On a loop at the edge of this binding site sits a tyrosine that does an unusual share of the work: residues from all three binding loops of the binder, and two from its framework, gather around its ring and backbone. The target is a DUF1934 domain-containing protein from Eubacteriales, and the binder is a nanobody. Every structure here is a computed model, and every statement about binding is inferred from such models; nothing has been measured.

Target sequence: MHLKKKTKFYYQSVIVHEDDRISSHFEAEGSRETKNNSEIWTVESSEHGQMRFYLEKDEVHLYHDKSHLKLRRDQRIPVAYQTAYGILDLESELVQYAWDDQRLKLAYRLYDRKTLISKVYLTLVLR

Starting nanobody: DVQLVESGGGLVQPGGSLRLSCAASESSISFYDMAWYRQGPGEQRELVAVIFYFGRTNYADSVKGRFTISRDNAKNMVYLLMSNLRPEDTAVYYCNRDGKPPWGQGTQVTVSS

Predicted complex (target, then binder):
Amino acid sequence: MHLKKKTKFYYQSVIVHEDDRISSHFEAEGSRETKNNSEIWTVESSEHGQMRFYLEKDEVHLYHDKSHLKLRRDQRIPVAYQTAYGILDLESELVQYAWDDQRLKLAYRLYDRKTLISKVYLTLVLR
Amino acid sequence: DVQLVESGGGLVQPGGSLRLSCAASESSISFYDMAWYRQGPGEQRELVAVIFYFGRTNYADSVKGRFTISRDNAKNMVYLLMSNLRPEDTAVYYCNRDGKPPWGQGTQVTVSS
Repeated sequence: MHLKKKTKFYYQSVIVHEDDRISSHFEAEGSRETKNNSEIWTVESSEHGQMRFYLEKDEVHLYHDKSHLKLRRDQRIPVAYQTAYGILDLESELVQYAWDDQRLKLAYRLYDRKTLISKVYLTLVLR
Repeated sequence: DVQLVESGGGLVQPGGSLRLSCAASESSISFYDMAWYRQGPGEQRELVAVIFYFGRTNYADSVKGRFTISRDNAKNMVYLLMSNLRPEDTAVYYCNRDGKPPWGQGTQVTVSS
């Protein structure tokens, strides 16, 4: 079954690195799509680009530009992290993950060779 | 927008050392990957060294073991320590944030006997 619905999103994120933090929030257009039991939320921002979230039972895949971030619940897994200066072999860990018809909440961590380098808290609210 | 000002270039003999500085203003570098590029006469700009926001570094093969990139987020500064310099290192060196404009004026390094 394939259902696609135009949707407005309110985006919030907090990125924490050591003692520093940065917050971002914006509204954006996009879509919500159910395809072969996969849930896909696409956020379209002229300012921040397109972000696509594949929401599975215990995994989330986040695509942004050419980058693909794989997040798996309660596991530290390898990811090929795209940067402006090349691809880095990092690890990700999904520590909080819940969604419903109203919102998505993610908390995940990134590691470089076992060192925690960032914590990310992300919320999407559907309008 | 960030403003980037490079300094510390000069004329040195082969085997010598220089320390380049990049002062950033108008925007913080704390959450950004930073890099040094260089451009020789008639050449395209090439990536020399990278320091990621979390401290990991990468280098072009031609400079590995001789150059060291570092950052001081509190001072909004990036550095390039160049050792055992060769004539081939002669170039204008540019600091960069996140692989995109703006570019500073650069600082000239000339290695000549």

Numbering runs sequentially along each chain, so the nanobody numbers don't follow an antibody scheme.

The tyrosine is target Tyr85. In the starting model, the binder's Asp33, Ala35, Tyr37, Leu47 and Val50 lie against it, while Asn96, Asp98 and Gly99 hydrogen-bond to it. Beside it runs a strand surface with greasy residues such as Leu88 and Ile117 and an acidic one, Asp112. Binder CDR2 covers this surface with Phe52, Tyr53, Phe54 and Arg56. Phe31 of CDR1 reaches a separate patch around target Ile15 and Ile22.

### Step 1: Gly99→Asn

Gly99 is in CDR3 and has no side chain; its backbone hydrogen-bonds to target Tyr85. The mutation adds a small polar side chain.

Record for Gly99→Asn. Predicted outcome: no change in affinity. Asn99 keeps the backbone bond, and its side chain adds a hydrogen bond to the backbone of target Ala84. The extra bond may only repay the cost of stripping water from a polar group. The baseline stays as it was.

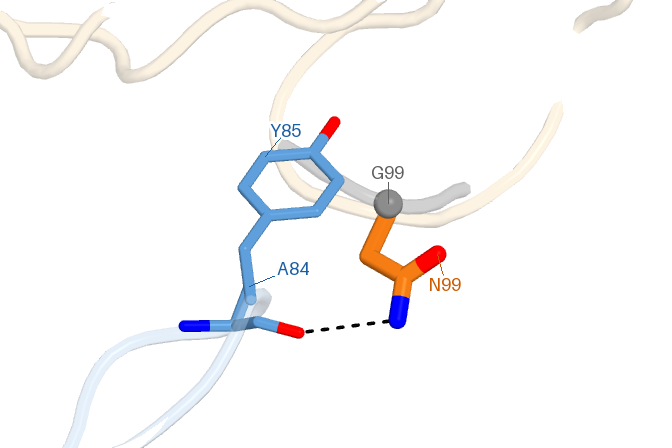
Gly99→Asn beside target Ala84 and Tyr85, with the old side chain in gray, the new one in orange and the target's residues in blue. Each close-up shows one of several predicted models, with close polar atoms joined by dashes; the text counts only contacts that most of the models share.

### Step 2: Arg56→Ile

Arg56, in CDR2, lies on target Leu88 and forms a salt bridge with Asp112, though target Arg113 is close by with the same charge.

One would expect the Arg56→Ile variant to bind the target more weakly than the baseline. Ile56 packs against Leu88, Asp112 and Ile117, so greasy contact increases, but the salt bridge is gone. In this pose, losing the charge pair is a plausible cost. Arg56 is kept.

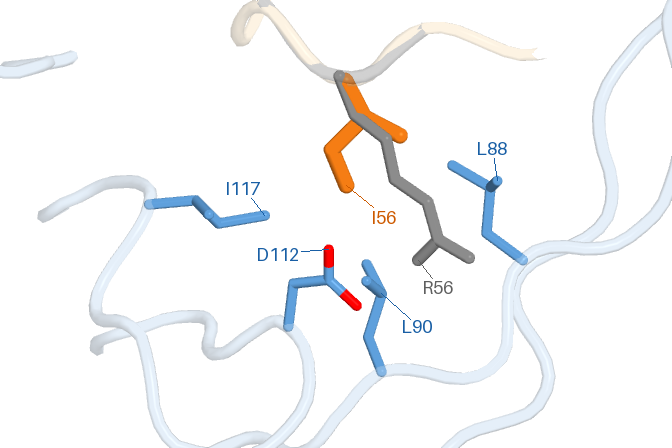
Arg56→Ile near target Leu88, Leu90, Asp112 and Ile117, with the old binder laid onto the new pose.

### Step 3: Asp33→Val

Asp33, in CDR1, rests against target Tyr85. Valine is similar in size but carries no charge.

For the binder carrying Asp33→Val, association with the target is predicted to be on par with the baseline. Val33 still touches Tyr85. Around it, the hydrogen bonds from Asn96 and Asp98 to Tyr85 disappear and one from Tyr37 appears, so the two sets of contacts may roughly offset each other. The mutation is not carried forward.

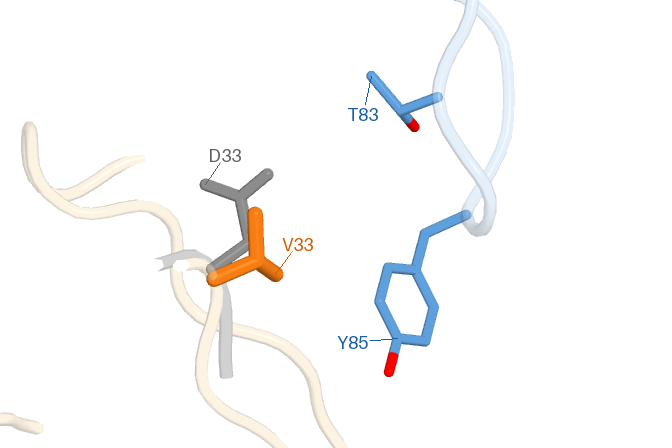
Asp33→Val near target Thr83 and Tyr85.

### Step 4: Phe31→Gly/Arg56→Leu

Phe31, in CDR1, covers target Ile15, His17, Asp20, Arg21 and Ile22. Arg56 has the Leu88 contact and Asp112 salt bridge described above. One mutation removes a large aromatic side chain; the other replaces a charged one with a greasy one.

Consequence of Phe31→Gly/Arg56→Leu: weakened binding, by prediction. Gly31 has no lasting contact with the target, and Leu56 reaches only Leu88. The emptied aromatic patch is a likely contributor, but the pair can't be separated here. The baseline is unchanged.

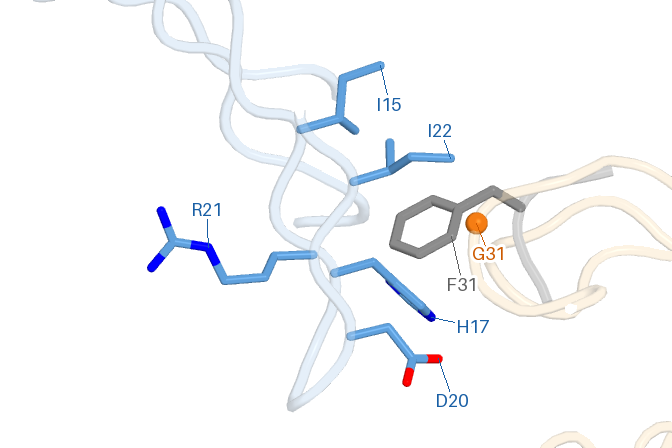
Phe31→Gly near target Ile15, His17, Asp20, Arg21 and Ile22.

### Step 5: Phe54→Glu

Phe54, in CDR2, packs against target Leu88, Asp112 and Ile117. Glutamate puts a negative charge there.

Under Phe54→Glu, predicted affinity for the target goes down sharply. The model no longer places the binder reliably, so no new contacts can be read. A likely reason is that a charged side chain suits neither the greasy residues nor the like-charged Asp112. Phe54 stays.

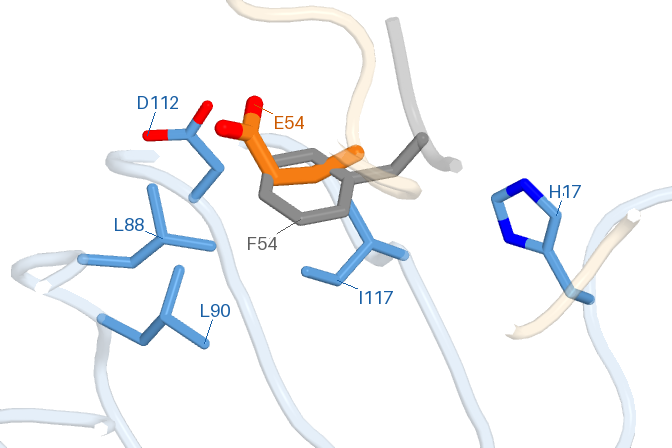
Phe54→Glu near target His17, Leu88, Leu90, Asp112 and Ile117.

### Step 6: Phe52→Tyr/Tyr53→Trp

These CDR2 neighbors do different jobs. Phe52 packs against target Thr83 and Leu88; Tyr53 touches His17 and hydrogen-bonds to Ser118.

Record for Phe52→Tyr/Tyr53→Trp. Predicted outcome: gain of affinity. Tyr52 keeps both of the old contacts. Trp53 gives up those of Tyr53 and instead packs against Ile15, Leu110 and Val120, with a hydrogen bond to Tyr81. The larger greasy contact of Trp53 may help, though the pair was not split. Both mutations enter the baseline.

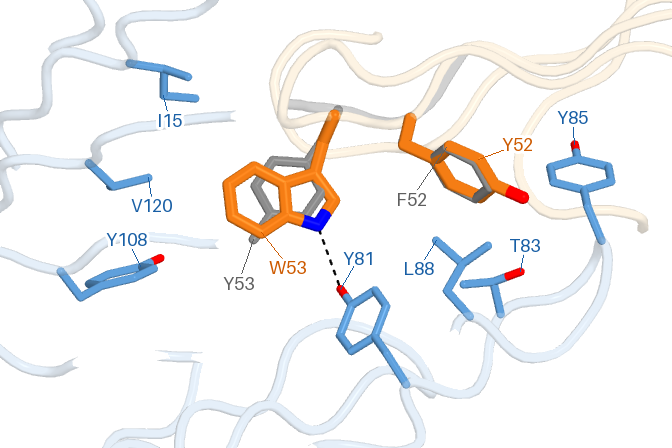
Phe52→Tyr and Tyr53→Trp near target residues including Ile15, Tyr81, Thr83, Leu88 and Val120, with the old binder laid onto the new pose.

### Step 7: Phe31→Trp

In the new baseline, Phe31 has a different setting: it packs against target Tyr11, Ser24, Phe26, His48 and Met51, and its backbone hydrogen-bonds to His64.

One would expect the Phe31→Trp variant to bind the target just as tightly as the baseline. Trp31 sits on Ile15, His17, Asp20, Arg21 and Ile22, the patch Phe31 covers in the starting model. Either patch seems able to accept an aromatic ring. Phe31 is retained.

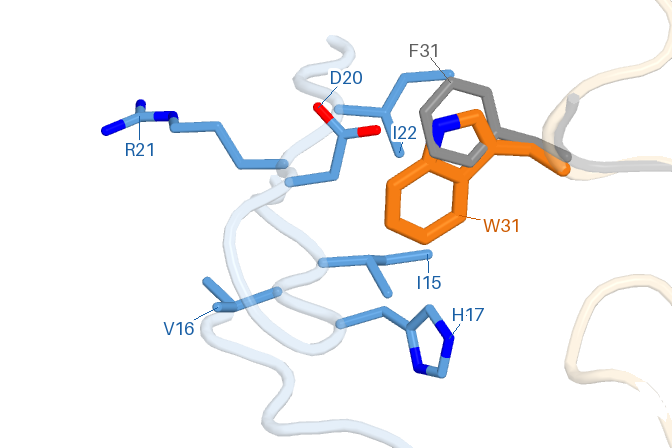
Phe31→Trp near target Ile15, Val16, His17, Asp20, Arg21 and Ile22, with the old binder laid onto the new pose.

### Step 8: Tyr52→Lys/Arg97→Lys

Tyr52 packs against target Thr83 and Leu88. Arg97, in CDR3, makes only slight contact with Tyr85. Both become lysine.

For the binder carrying Tyr52→Lys/Arg97→Lys, association with the target is predicted to be strongly disfavored relative to the baseline. No dependable pose emerges, so the new contacts are unknown. Arg97→Lys conserves charge, which makes the loss of the ring at position 52 the likelier problem, but the two are not tested apart. Neither is adopted.

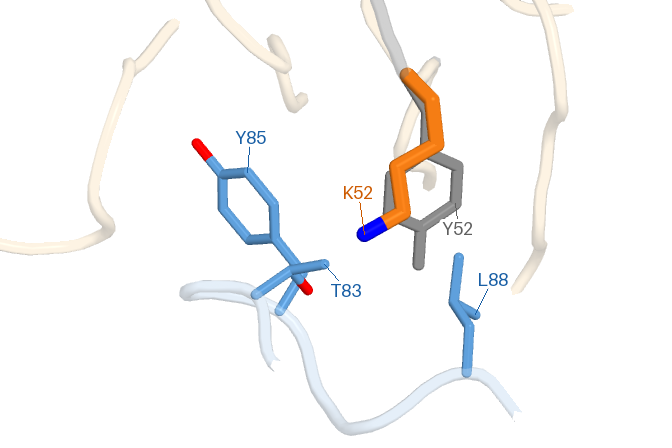
Tyr52→Lys near target Thr83, Tyr85 and Leu88, with the variant laid onto the earlier design's pose.

### Step 9: Tyr52→Ala

The same Tyr52, on Thr83 and Leu88, is now cut back to a methyl group.

Consequence of Tyr52→Ala: weakened binding, as modelled. Ala52 just grazes Leu88. Nearby gains, including a hydrogen bond from Asp33 to the backbone of target Ala84 and contact between Phe54 and Leu90, don't appear to make up for the lost ring. The baseline keeps Tyr52.

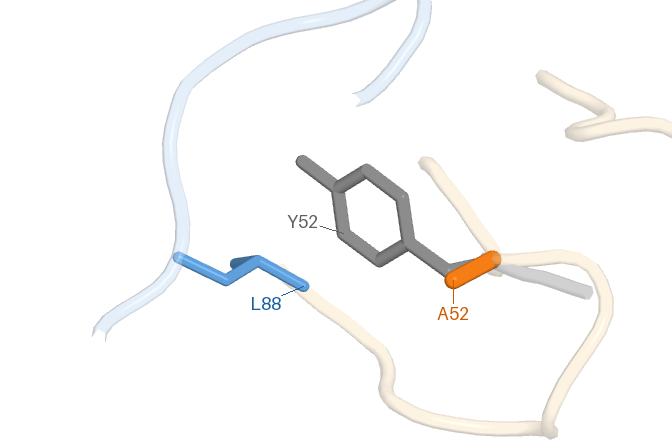
Tyr52→Ala near target Leu88, with the old binder laid onto the new pose.

### Step 10: Ser30→His/Val50→Tyr

Ser30, in CDR1, has marginal contact with target His48. Val50, in CDR2, packs against Tyr85.

Under Ser30→His/Val50→Tyr, predicted affinity for the target goes down. His30 gains a hydrogen bond to Asp20, Tyr50 still packs against Tyr85, and Trp53 adds contact with Ser118. These contacts don't explain the loss, and the pair leaves open which mutation is responsible. Both are dropped.

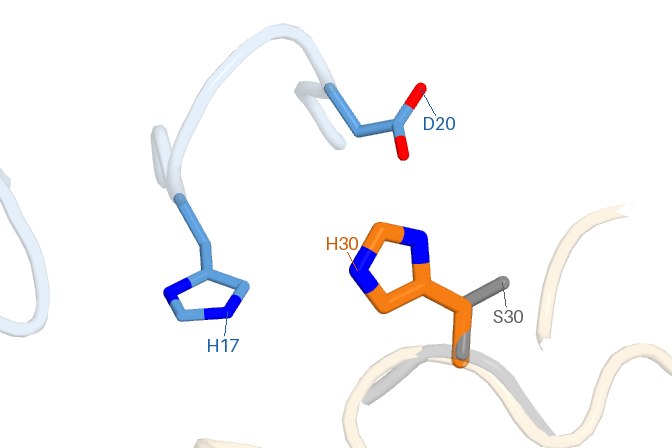
Ser30→His near target His17 and Asp20, with the old binder laid onto the new pose.

### Step 11: Tyr32→Phe

Tyr32, in CDR1, packs against target His48 and His64, and its hydroxyl hydrogen-bonds to the backbone of His48. Phenylalanine keeps the ring and loses the hydroxyl.

Record for Tyr32→Phe. Predicted outcome: gain of affinity. Phe32 still packs against both histidines, without the hydrogen bond. Perhaps burying the hydroxyl costs more than its bond returns. Phe32 joins the baseline.

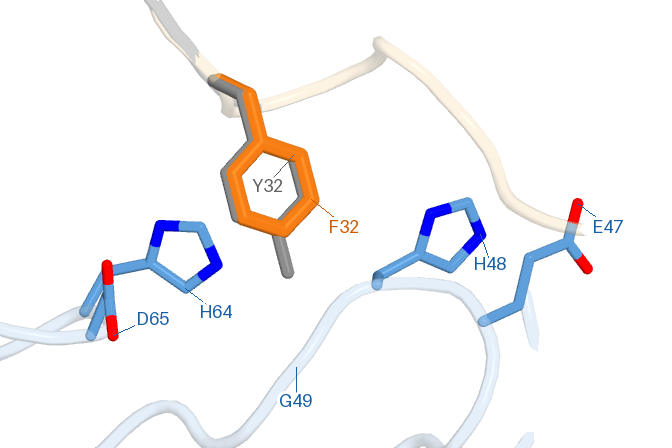
Tyr32→Phe near target Glu47, His48, Gly49, His64 and Asp65.

### Step 12: Arg97→Val

Arg97 still has only a light touch on target Tyr85. Valine is shorter and uncharged.

One would expect the Arg97→Val variant to bind the target more weakly than the baseline. Val97 touches Tyr85 just as lightly, but the whole pose shifts: Phe31 leaves Tyr11 for Ile15, His17 and Asp20, and Ser27 and Ser28 lose Glu47. The direct contacts at position 97 don't account for this. Arg97 remains.

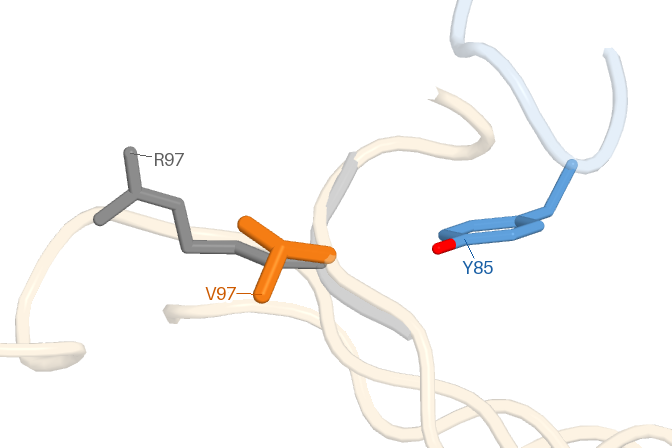
Arg97→Val near target Tyr85, with the old binder laid onto the new pose.

### Step 13: Ser28→Asn/Val50→Ile

Ser28, in CDR1, packs against target Glu47; Val50 packs against Tyr85. Both mutations are modest increases in size.

For the binder carrying Ser28→Asn/Val50→Ile, association with the target is predicted to be disfavored relative to the baseline. Asn28 forms a backbone hydrogen bond with Glu47 and touches His48, and Ile50 stays on Tyr85. Elsewhere, Phe54 loses Leu110 and its backbone bond to Ser118, and Gly55 loses its bond to His17. That loosening of CDR2 may be the cost, whichever mutation causes it. Neither is kept.

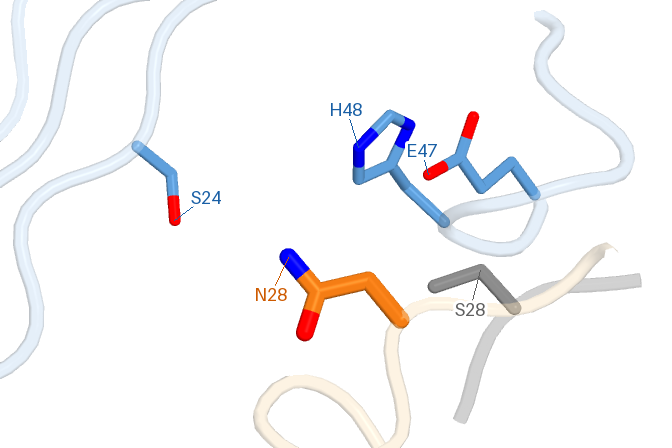
Ser28→Asn near target Ser24, Glu47 and His48.

### Step 14: Arg56→Leu

In the present baseline, Arg56 pairs with target Asp112 and packs against Ile117. Leucine now replaces it alone.

Consequence of Arg56→Leu: strengthened binding, by prediction. Leu56 packs against Leu88, Asp112 and Ile117. In this context, greasy contact may outweigh the lost charge pair. The earlier isoleucine was tried in a different pose, so the two results don't rank leucine against isoleucine directly. Leu56 becomes part of the baseline.

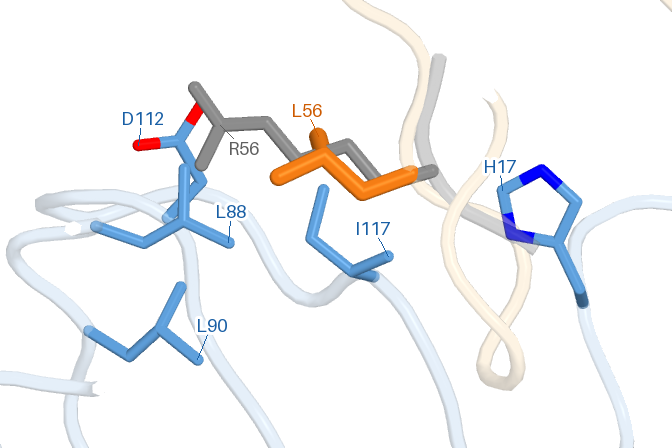
Arg56→Leu near target His17, Leu88, Leu90, Asp112 and Ile117.

### Step 15: Ser30→Thr

Ser30 barely meets target His48. Threonine adds one methyl group.

Under Ser30→Thr, predicted affinity for the target holds steady. Thr30 has an equally faint contact, now with Ser24, while the backbone bond from Phe54 to Ser118 is lost. A residue this peripheral probably has little influence when the change is small. The baseline keeps Ser30.

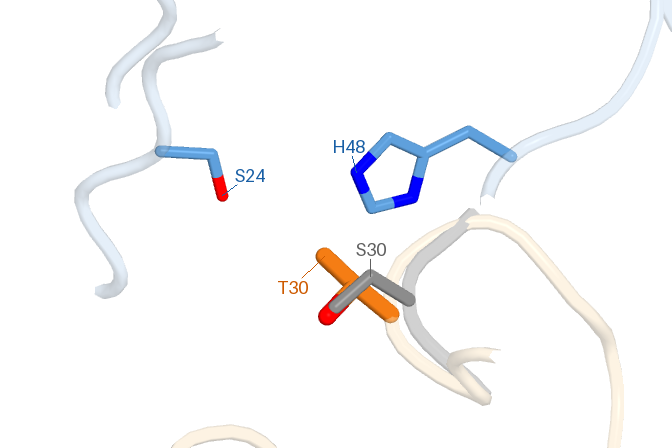
Ser30→Thr near target Ser24 and His48.

### Step 16: Ser30→Thr/Asn58→Lys

Ser30 is as before. Asn58, in CDR2, lightly brushes target Leu88.

Record for Ser30→Thr/Asn58→Lys. Predicted outcome: no change in affinity. Thr30 again grazes Ser24. Lys58 forms a salt bridge with Asp112 but also comes near Arg113, whose like charge may cancel much of the benefit. Neither mutation is taken up.

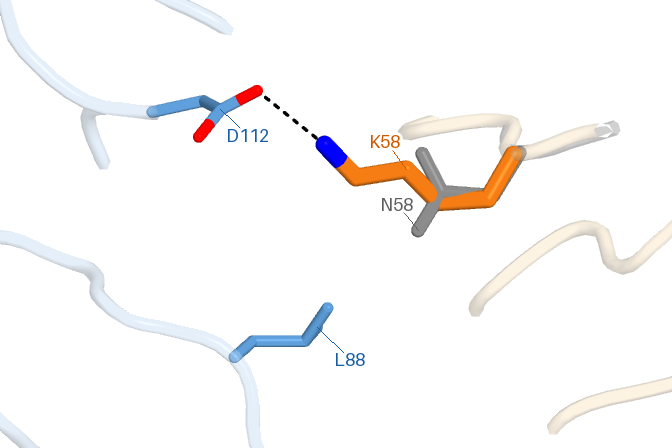
Asn58→Lys near target Leu88 and Asp112.

### Step 17: Phe31→Gly/Gly99→Asn

Phe31 packs against target Tyr11, Ser24, Phe26, His48 and Met51, with a backbone bond to His64. Gly99 holds Tyr85 through its backbone.

One would expect the Phe31→Gly/Gly99→Asn variant to bind the target far more weakly than the baseline. Gly31 hardly meets His64, whereas Asn99 keeps the Tyr85 bond and gains the backbone of Ala84. Lys100 also loses its salt bridge with Asp65. The missing ring is the likelier cause, since Asn99 was neutral alone in the starting design, but the pair leaves some doubt. The baseline holds.

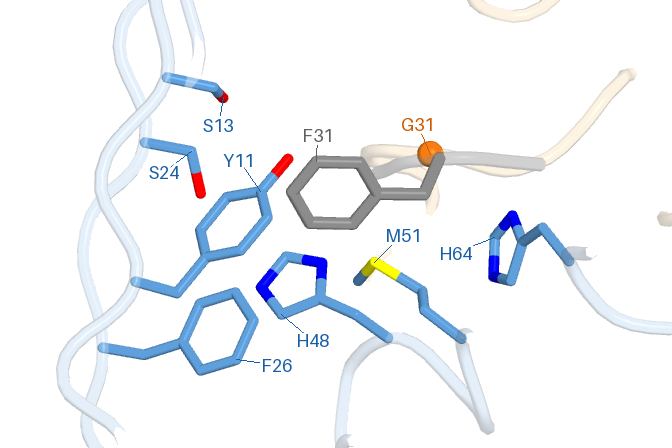
Phe31→Gly near target residues including Tyr11, Ser24, Phe26, His48, Met51 and His64.

### Step 18: Gly99→Tyr

Gly99 again offers only its backbone bond to target Tyr85. Tyrosine brings a large ring.

For the binder carrying Gly99→Tyr, association with the target is predicted to be strongly disfavored relative to the baseline. The model gives no trustworthy placement. The space beside Tyr85 may be too tight for such bulk, even though it admits asparagine. Gly99 is kept.

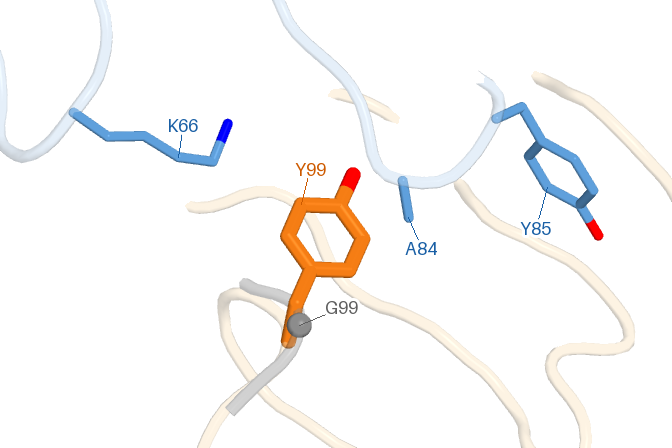
Gly99→Tyr near target Lys66, Ala84 and Tyr85.

### Step 19: Tyr52→Asp

Tyr52 packs against target Thr83 and Leu88. Aspartate is smaller and negatively charged.

Consequence of Tyr52→Asp: greatly weakened binding, as predicted. The pose is again too uncertain to read contacts from. Aspartate loses the ring and sets a charge near Leu88, a poor match for a greasy surface. Tyr52 stays in the baseline.

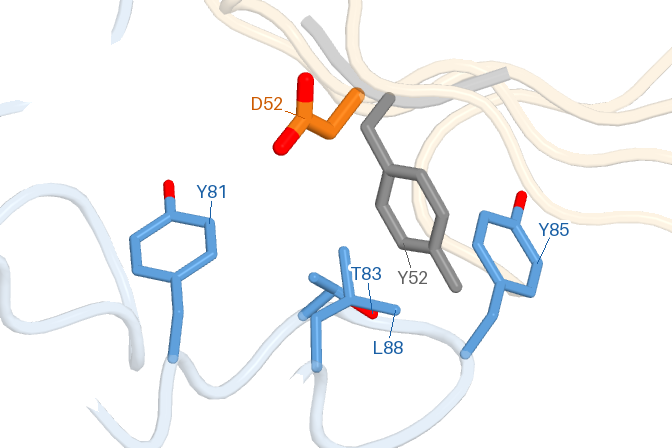
Tyr52→Asp near target Tyr81, Thr83, Tyr85 and Leu88.

### The overall best

The best design is the baseline reached with Arg56→Leu. It carries Phe52→Tyr, Tyr53→Trp, Tyr32→Phe and Arg56→Leu, and is predicted to bind far better than the starting nanobody.

Final nanobody: DVQLVESGGGLVQPGGSLRLSCAASESSISFFDMAWYRQGPGEQRELVAVIYWFGLTNYADSVKGRFTISRDNAKNMVYLLMSNLRPEDTAVYYCNRDGKPPWGQGTQVTVSS

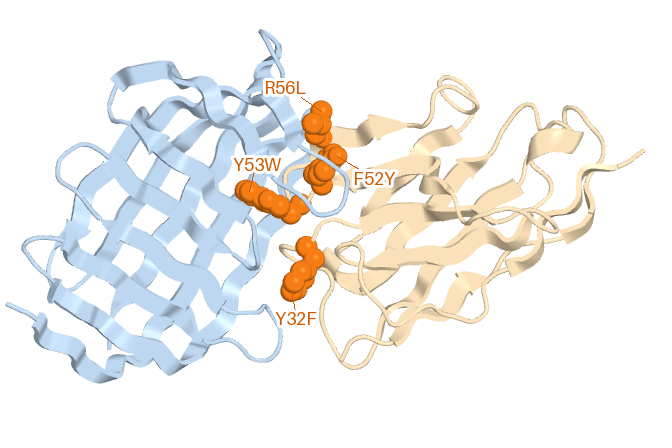
The whole final complex, with the target in pale blue, the binder in pale orange and the side chains that differ from the start as orange spheres.

### What this target wants from a binder

The predictions favor a greasy, largely aromatic CDR2 over the target's strands. Position 52 needs a ring on Thr83 and Leu88: alanine weakens binding, and both charged variants lose the pose, though lysine came with a second mutation. Position 54 calls for phenylalanine; glutamate there is very damaging. Tryptophan at 53 belongs to a winning pair, so its own share is unknown. Leucine at 56 is favored in the later baseline, but neither isoleucine nor a leucine pair helped in the starting design.

In CDR1, position 31 wants an aromatic side chain. Tryptophan matches phenylalanine, while glycine appears only in losing pairs. Phenylalanine is favored over tyrosine at 32, on His48 and His64, which warns against counting hydrogen bonds as automatic gains.

Around Tyr85, the predictions favor compact residues. Position 99 tolerates asparagine but not tyrosine, and valine at 50 is the safe choice, since both replacements came in losing pairs. Arg97 is worth keeping despite its slight contact. Asp33→Val, Ser30→Thr and a lysine at 58 offer no predicted benefit. Above all, avoid placing charge against the Leu88 surface at positions 52 and 54, and avoid emptying position 31.